The target, a segment of the DNA translocase FtsK from Bacillota, posed a problem of mixed chemistry. Its site combined aromatic side chains that favor burial, charged groups that need water or a partner, and strand backbone able to form hydrogen bonds. The binder was a 118-residue nanobody (VHH).

Target sequence: MFIFFKRRFWNSGILDETFKSFCIGANVESAVVGTSITKYEIKLATGTKVSRVVNLSDDLALALAAKDTRIEAPIPGKSLVGVDIPNA

Starting nanobody: EVQLVESGGGLVQPGGSLRLSCTASGMISSINIMGWYRQAPGNQRELAATIRSDGSPYYADSVKGRFTISRDKNTVYLQMNSLKPEDTAVYYCHLFTPVGPRILRAYWGQGTQVTVSS

A model of the two together, with the target as the first chain:
């Protein structure tokens, strides 16, 4: 696990901080590394509405300063939010 | 099995200092992120500080200049100086680490109480 893991680890705390800056309680629970993207699976704090994440998805992607960031809320079959960030 | 063992919490007066420590045990990748989050009553759990395995730290704005994170391999330390009542919270050790070829996972400690009160 080489440069990719090192760079993706940088994003986990930043993701938590980014959600908090929009008043969304969230913590990264896991990540799955792909060839071109990394999928972060994020647990929302109890009482946080998924609709707030959906309504803010464009603003969240811009704040993450990552081209082509995608937000999936919720991930089908899970109580988690997905954030796809392109591998740099 | 990954386990996080925390120590160093306690009661301290405003302006005081505490040092938290946490050791991650088990089969742990040499490349990971460790750190501290905190949760005050009625609030969401928030990042305080993280440190990558290469020693690169990151601090939340609320603790910059007062807290110092450091690590020695799989042991992470948080030196907390100039403590304020607003720093009162349960502090959780955090580890974000590979558990498979393409899978990373977060682990949390049990938490240690830090109380800053006169």
């Amino acid at each position: 696990m080489f440069i990719f893991f090192k760079r993706r680890f940088w994003n986990s705390g930043i993701l938590d901080e980014t959600f908090k800056s929009f008043c969304i309680g969230a913590n990264v629970e896991s990540a799955v590394v792909g060839t071109s993207i990394t999928k972060y699976e994020i647990k929302l704090a109890t009482g946080t509405k998924v609709s707030r994440v959906v309504n803010l998805s464009d603003d969240l992607a811009l704040a993450l300063a990552a081209k082509d960031t995608r937000i999936e809320a919720p991930i089908p079959g899970k109580s988690l939010v997905g954030v796809d960030i392109p591998n740099a | 099995e990954v386990q996080l063992v925390e120590s160093g919490g306690g009661l301290v007066q405003p302006g005081g200092s505490l040092r938290l420590s946490c050791t991650a045990s088990g089969m742990i990748s040499s490349i990971n992120i460790m750190g501290w989050y905190r949760q005050a009553p009625g609030n969401q759990r928030e990042l305080a500080a993280t440190i990558r395995s290469d020693g690169s730290p990151y601090y939340a704005d609320s603790v910059k200049g007062r807290f110092t994170i450091s690590r020695d391999k799989n042991t992470v330390y948080l030196q907390m100086n100039s403590l304020k009542p607003e720093d009162t919270a349960v502090y959780y050790c955090h580890l974000f680490t590979p558990v498979g070829p393409r899978i990373l996972r977060a682990y949390w400690g049990q938490g240690t109480q830090v109380t800053v009160s006169s």

Every structure described here, and every gain, loss or lack of change in binding, was computed rather than measured. Numbering is sequential along each chain, not by an antibody scheme, and residues belong to the binder unless labelled as the target's. Each mutant was made from the best design so far, and its edits were carried forward only where stated.

## Mutant 1: S56D/I103R

S56 in CDR2 had no stable contact, and I103 in CDR3 grazed target A31. Relative to the starting design, S56D/I103R was predicted to bind better, and both edits were kept. R103 formed a salt bridge with target E41, while D56 remained unengaged. The new charge pair was the likelier cause, although neither edit was tested alone.

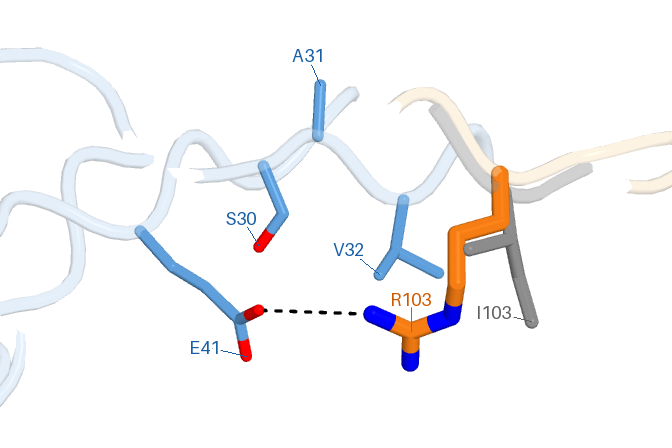
I103R beside target A31 and E41, with the old side chain gray, the new one orange and target residues blue. Each close-up shows one of several predicted models, with close polar atoms joined by dashes; the text counts only contacts that most of the models share.

## Mutant 2: N32S/F96M

N32 in CDR1 brushed target F9, and F96 in CDR3 lay against target F9, S12, V28 and S30. The modelled interface was worse than that of the best design so far. S32 behaved like N32, but M96 retained only target F9, suggesting that a flexible chain could not replace a ring spanning helix and strand.

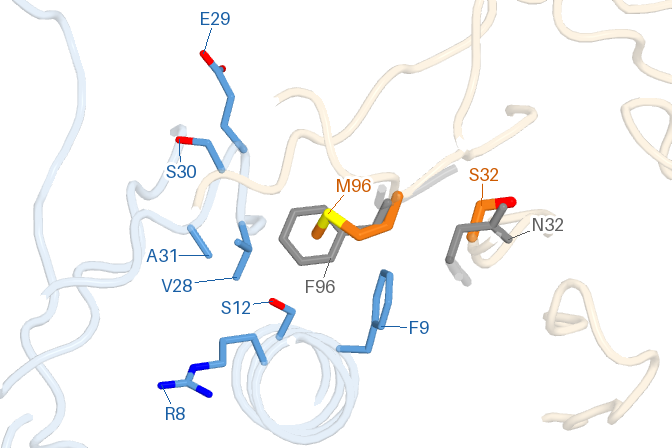
N32S/F96M with target F9, S12, V28 and S30.

## Mutant 3: I33A/L104V

I33 in CDR1 rested on target F9, and L104 in CDR3 on target F5, R8, F9 and A31. The mutant was expected to bind less strongly than the best design so far. A33 lost contact, and V104 kept only the backbone hydrogen bond to target A31. The shorter side chains probably left the aromatic patch poorly covered.

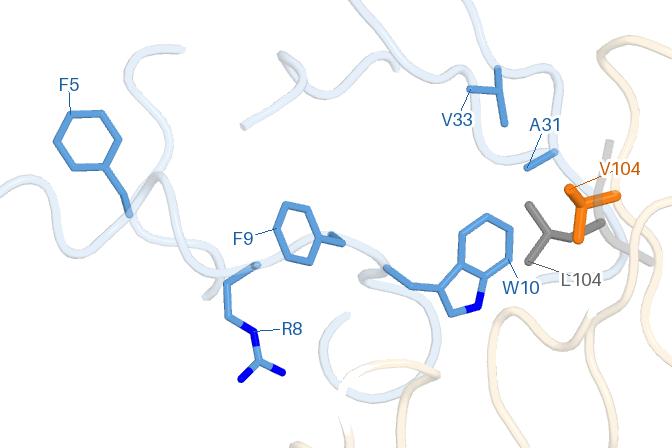
L104V with target F5, R8, F9 and A31.

## Mutant 4: D54Y/L104N

D54 in CDR2 had no steady partner, whereas L104 covered target F5, R8, F9 and A31. D54Y/L104N was a far worse predicted binder than the best design so far. No reliable complex emerged. A polar amide in a largely hydrophobic patch was a plausible cause, but D54Y could also have contributed.

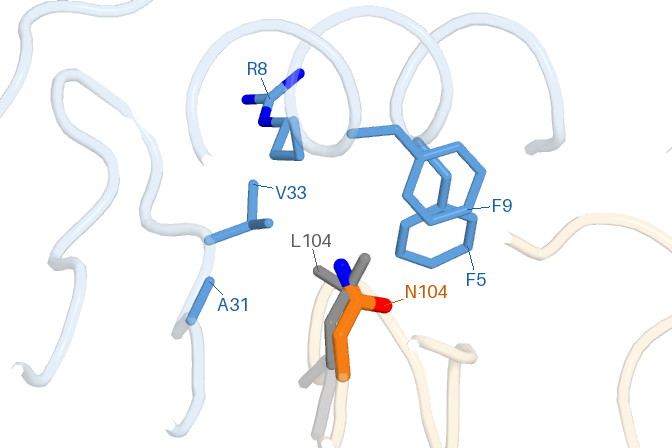
L104N laid onto the earlier pose, near target F5, F9 and A31.

## Mutant 5: Y58H/P98F

Y58 in CDR2 contacted target E17, and P98 in CDR3 sat against target F5 and F9. Computed binding was weaker than that of the best design so far. H58 met target W10 and hydrogen-bonded to target E17, but F98 kept only target F5, and L104 lost target F5 and R8. The bulky ring may have disturbed CDR3 packing.

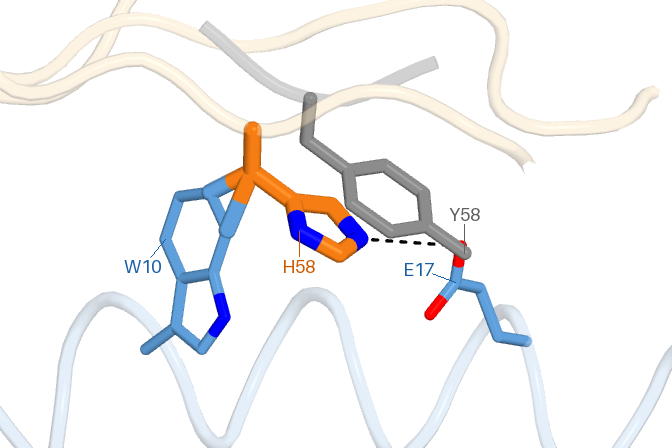
Y58H with target W10 and E17.

## Mutant 6: N32D/P98M

N32 lay at the edge of target F9, and P98 touched target F5 and F9. Relative to the best design so far, N32D/P98M was predicted to bind worse. Neither new residue held a contact, the binder shifted, and I33 and F96 lost target F9. Proline's compact, rigid ring may have helped seat the loop.

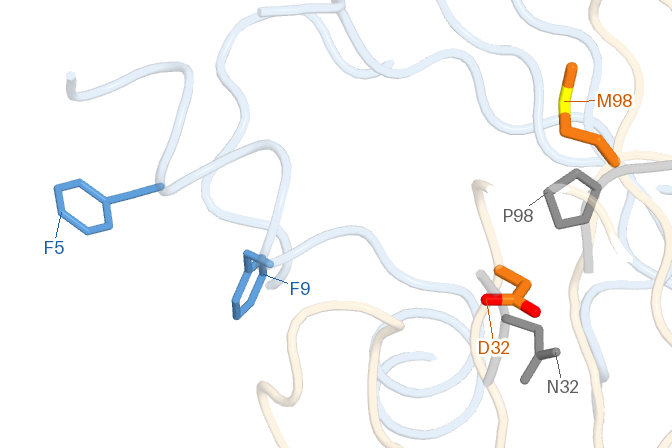
N32D/P98M with target F5 and F9.

## Mutant 7: R52Q/A106S

R52 in CDR2 stood near the like charge of target K6, and A106 in CDR3 contacted target E29, sharing a backbone hydrogen bond. The modelled interface was better than that of the best design so far, and both edits were kept. Q52 settled against target K6, F9 and W10, S106 added a hydrogen bond to the backbone of target V28, and D56 gained a salt bridge with target K6. Relieved repulsion and added hydrogen bonding may both have helped.

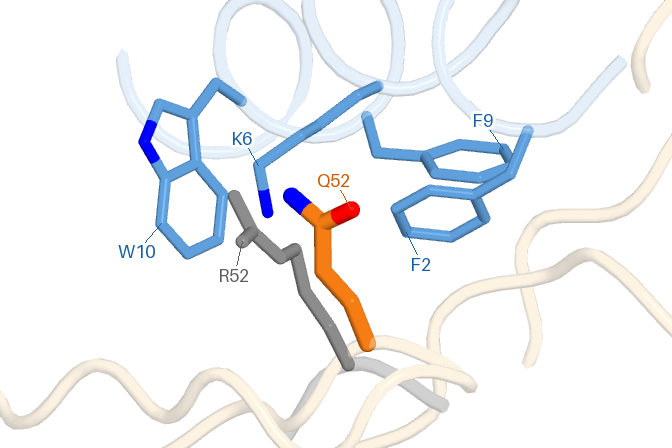
R52Q with target K6, F9 and W10.

## Mutant 8: I31L/F96T

I31 in CDR1 touched target M1, F2 and F9, while F96 spanned target F9, S12, V28 and S30. The mutant was expected to bind far less strongly than the best design so far. It could not be placed with confidence. Loss of the ring seemed a likelier cause than the conservative leucine edit, though the two were not separated.

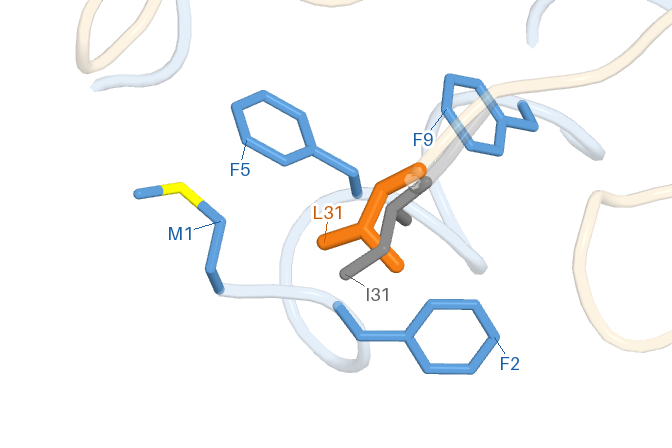
I31L with target M1, F2, F5 and F9.

## Mutant 9: I33L/R102E

I33 contacted target F9 and W10, and R102 in CDR3 lay against target V33, bonded backbone to backbone. I33L/R102E was about as good a predicted binder as the best design so far and was not kept. L33 retained target F9, and E102 retained the backbone bond. Charge reversal was probably tolerated because that bond needed no particular side chain.

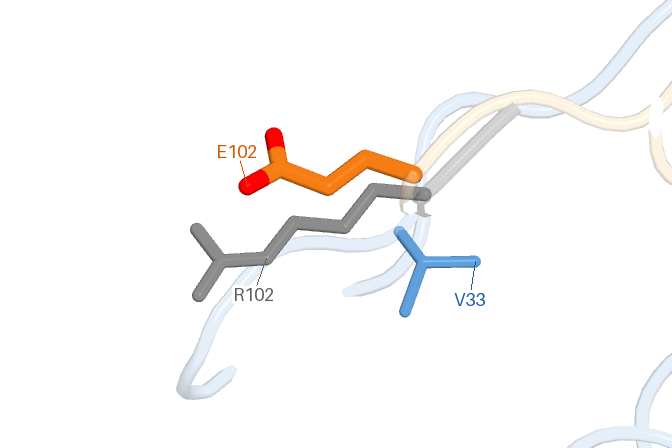
R102E with target V33.

## Mutant 10: L104Y/S106K

L104 covered target F5, R8, F9 and A31, and S106 hydrogen-bonded to the backbone of target V28 and E29. Computed binding was weaker than that of the best design so far. Y104 exchanged target F9 for target V33, and K106 bonded to target S12 and D16. The binder shifted and framework Y37 lost target D16, so the larger residues apparently gained contacts at the expense of existing ones.

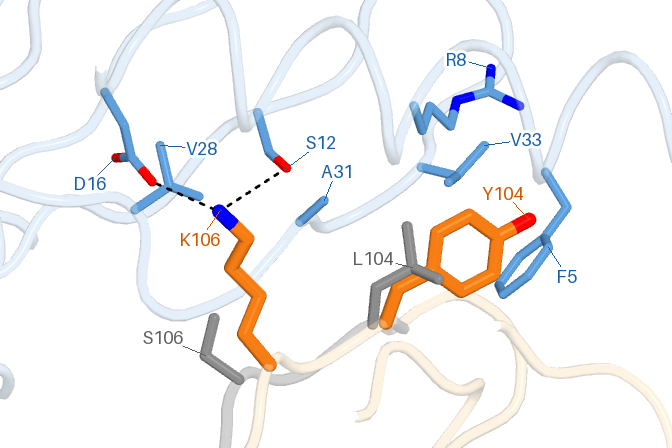
L104Y/S106K with target F5, S12, D16 and V33.

## Mutant 11: I31S/D56N

I31 touched target M1, F2 and F9, while D56 paired with target K6 and rested on target W10. Relative to the best design so far, I31S/D56N was predicted to bind about equally and was not kept. S31 still reached target F2 and F9, whereas N56 had no stable contact. Neither the larger side chain nor the salt bridge appeared essential here.

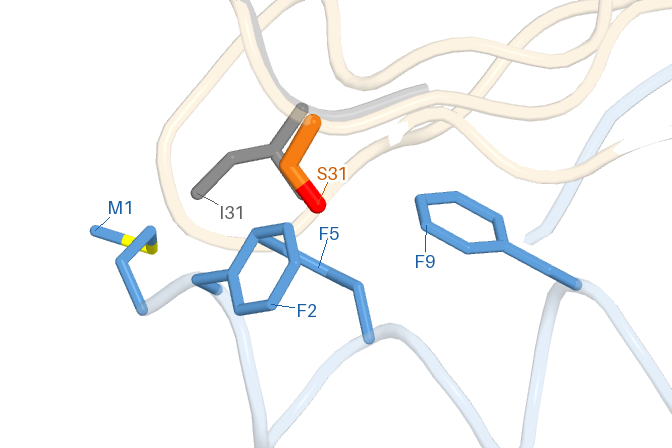
I31S with target M1, F2 and F9.

## Mutant 12: Q52Y/P101R

Q52 lay against target K6, F9 and W10, and P101 in CDR3 skimmed target F4 and F5. The modelled interface was better than that of the best design so far, and both edits were kept. Y52 had the same partners as Q52, R101 stayed peripheral, and P98 and L104 switched from target F5 to target F4. Tyrosine plausibly suited the aromatic surface better, although CDR3 repacking could also have contributed.

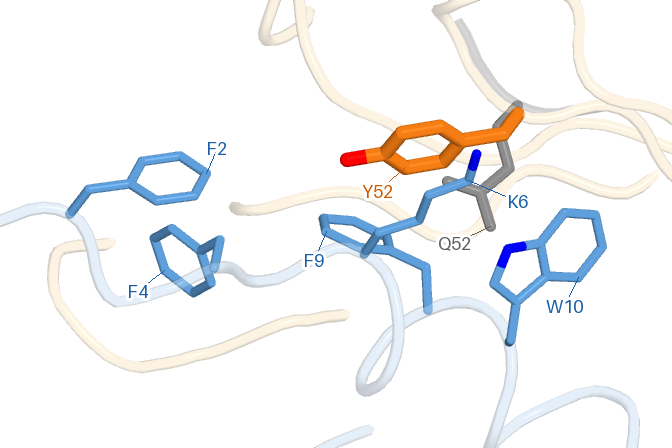
Q52Y with target K6, F9 and W10.

## Mutant 13: T50K/P57I

T50 and P57, both in CDR2, made marginal contact with target W10. The mutant was expected to bind far less strongly than the best design so far. K50 only grazed target G13, I57 held no contact, and packing was lost between I33 and target W10 and between Y37 and target D16. A long, unpaired lysine may have crowded the target helix.

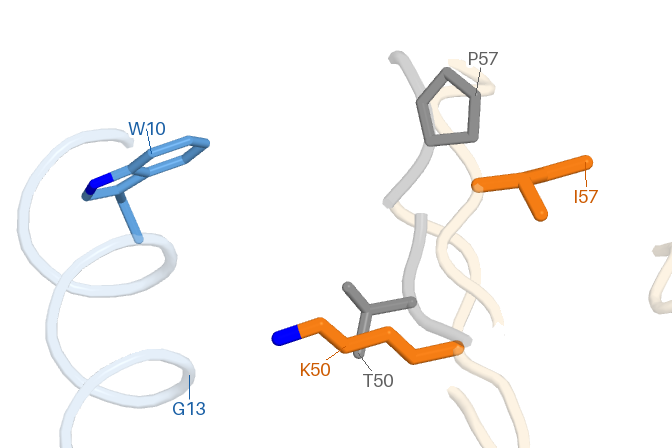
T50K/P57I with target W10 and G13.

## Mutant 14: T50S/P98R

T50 brushed target W10, and P98 sat against target F4 and F9. T50S/P98R was a far worse predicted binder than the best design so far. S50 kept the faint contact, but R98 touched only target F5, and L104 lost target F4. As with the other replacements of P98, losing its fit against target F9 was a likely cost.

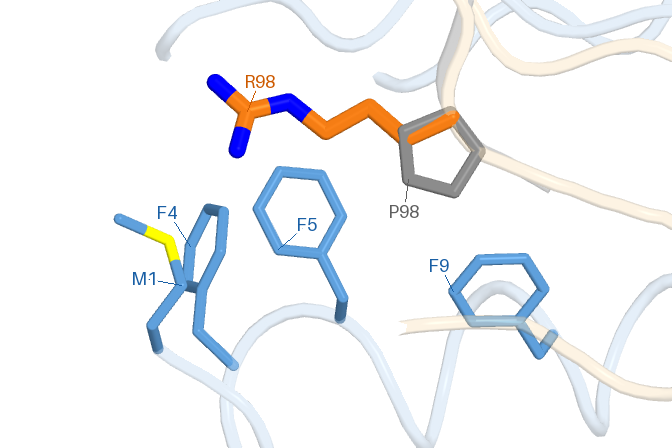
P98R with target F4, F5 and F9.

## Mutant 15: N32T/Y58K

N32 grazed target F9, while Y58 lay on target W10 and E17, hydrogen-bonding to the latter. Computed binding was far weaker than that of the best design so far. T32 changed little, but K58 found no steady partner despite the nearby glutamate. This position appeared to favor a hydrogen-bonding ring over a complementary charge.

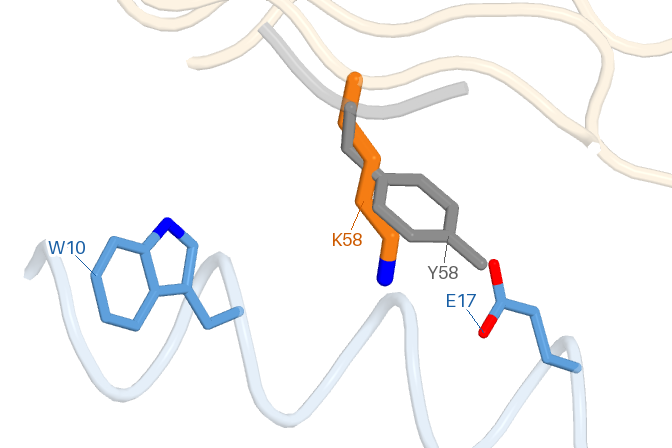
Y58K with target W10 and E17.

## Mutant 16: D56L/P57T

D56 formed a salt bridge with target K6 and rested on target W10, which P57 skimmed. Relative to the best design so far, D56L/P57T was predicted to bind far worse. Neither new residue held a contact. Because mutant 11 had tolerated losing the salt bridge, the leucine itself or a loop reshaped without proline may have mattered more.

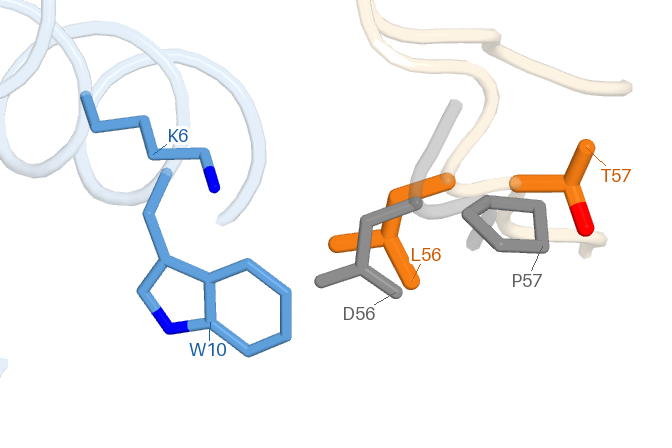
D56L/P57T with target K6 and W10.

## Mutant 17: F96V/R105Y

F96 bridged target F9, S12, V28 and S30, and R105 in CDR3 lightly touched target E29 and S30. The modelled interface was far worse than that of the best design so far. No dependable pose was obtained. Valine was probably too small to replace the ring, though R105Y may have added to the loss.

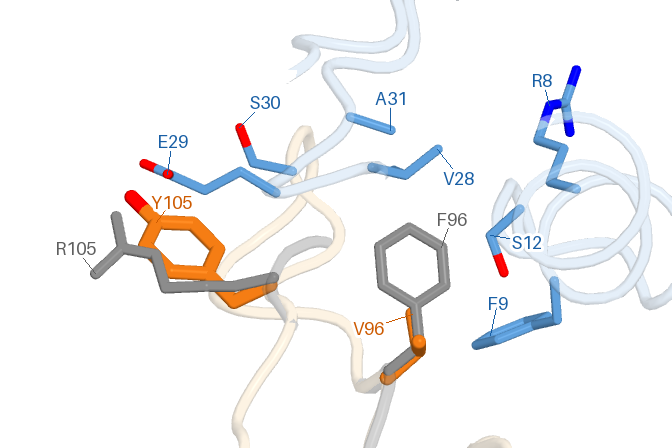
F96V/R105Y laid onto the earlier pose, near target F9, V28, E29 and S30.

## Mutant 18: Y52W/F96I

Y52 contacted target K6, F9 and W10, and F96 contacted target F9, S12, V28 and S30. The mutant was expected to bind far less strongly than the best design so far. Its placement was uncertain. Hydrophobicity alone seemed insufficient at position 96, although crowding by W52 could not be excluded.

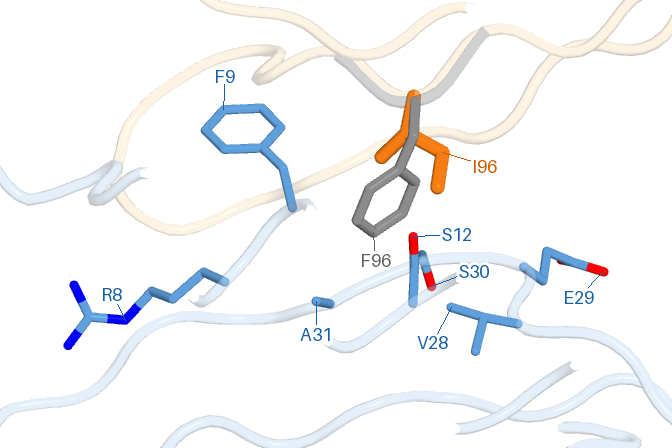
F96I laid onto the earlier pose, near target F9, S12, V28 and S30.

## Mutant 19: R102K/R105I

R102 touched target I3 and bonded to the backbone of target V33, while R105 skimmed target E29 and S30. R102K/R105I was a far worse predicted binder than the best design so far. K102 lost target I3 but kept the bond, and I105 remained marginal, so the contacts did not explain so large a loss. The earlier tolerance of R102E pointed tentatively to R105I.

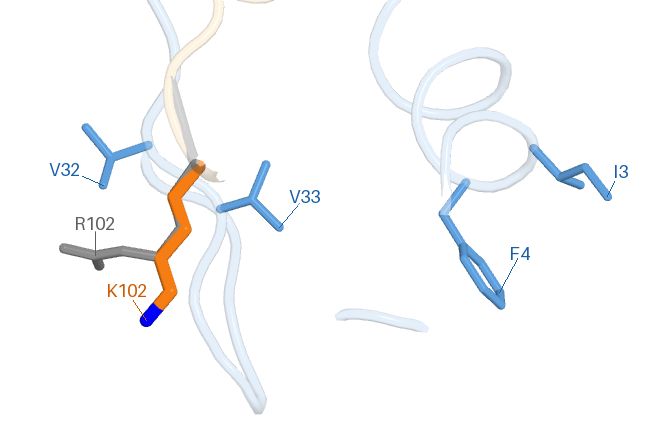
R102K with target I3 and V33.

## The resulting design

The best design overall was mutant 12, which carried R52Y/S56D/P101R/I103R/A106S relative to the start. It was predicted to bind far better than the starting nanobody, with a confidently modelled interface.

Final sequence: EVQLVESGGGLVQPGGSLRLSCTASGMISSINIMGWYRQAPGNQRELAATIYSDGDPYYADSVKGRFTISRDKNTVYLQMNSLKPEDTAVYYCHLFTPVGRRRLRSYWGQGTQVTVSS

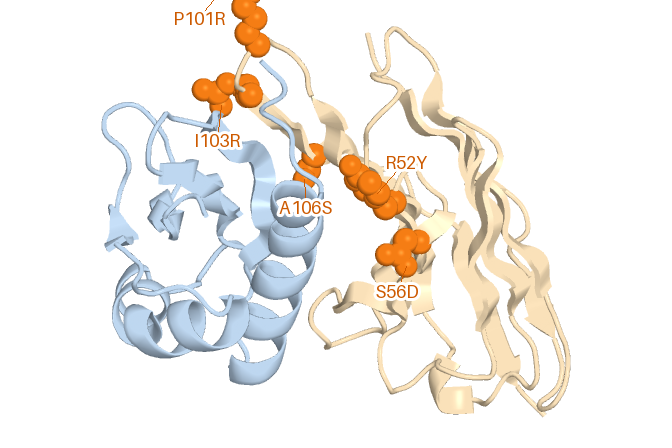
The final complex, with the target pale blue, the binder pale orange and side chains that differ from the start as orange spheres.

The predictions favored a close-fitting hydrophobic cover for target F4, F9 and W10: phenylalanine at 96, proline at 98, leucine at 104, a mid-sized aliphatic residue at 33, and tyrosines at 52 and 58. Along the target strand, they favored backbone hydrogen bonds from positions 102, 104 and 106, with a small hydroxyl side chain at 106. Complementary charges surrounded this core, with D54 and D56 at target K6, R103 at target E41 and framework E46 at target K20, while Y37 hydrogen-bonded to target D16.

Positions 31 and 102 appeared tolerant. The predictions disfavored replacing F96 or P98, shrinking or enlarging L104, placing a positive charge beside target K6, or introducing lysine at 50, 58 or 106. They also argued for keeping P57 and R105 despite their faint contacts. Because all edits came in pairs, each single-position preference remained an inference.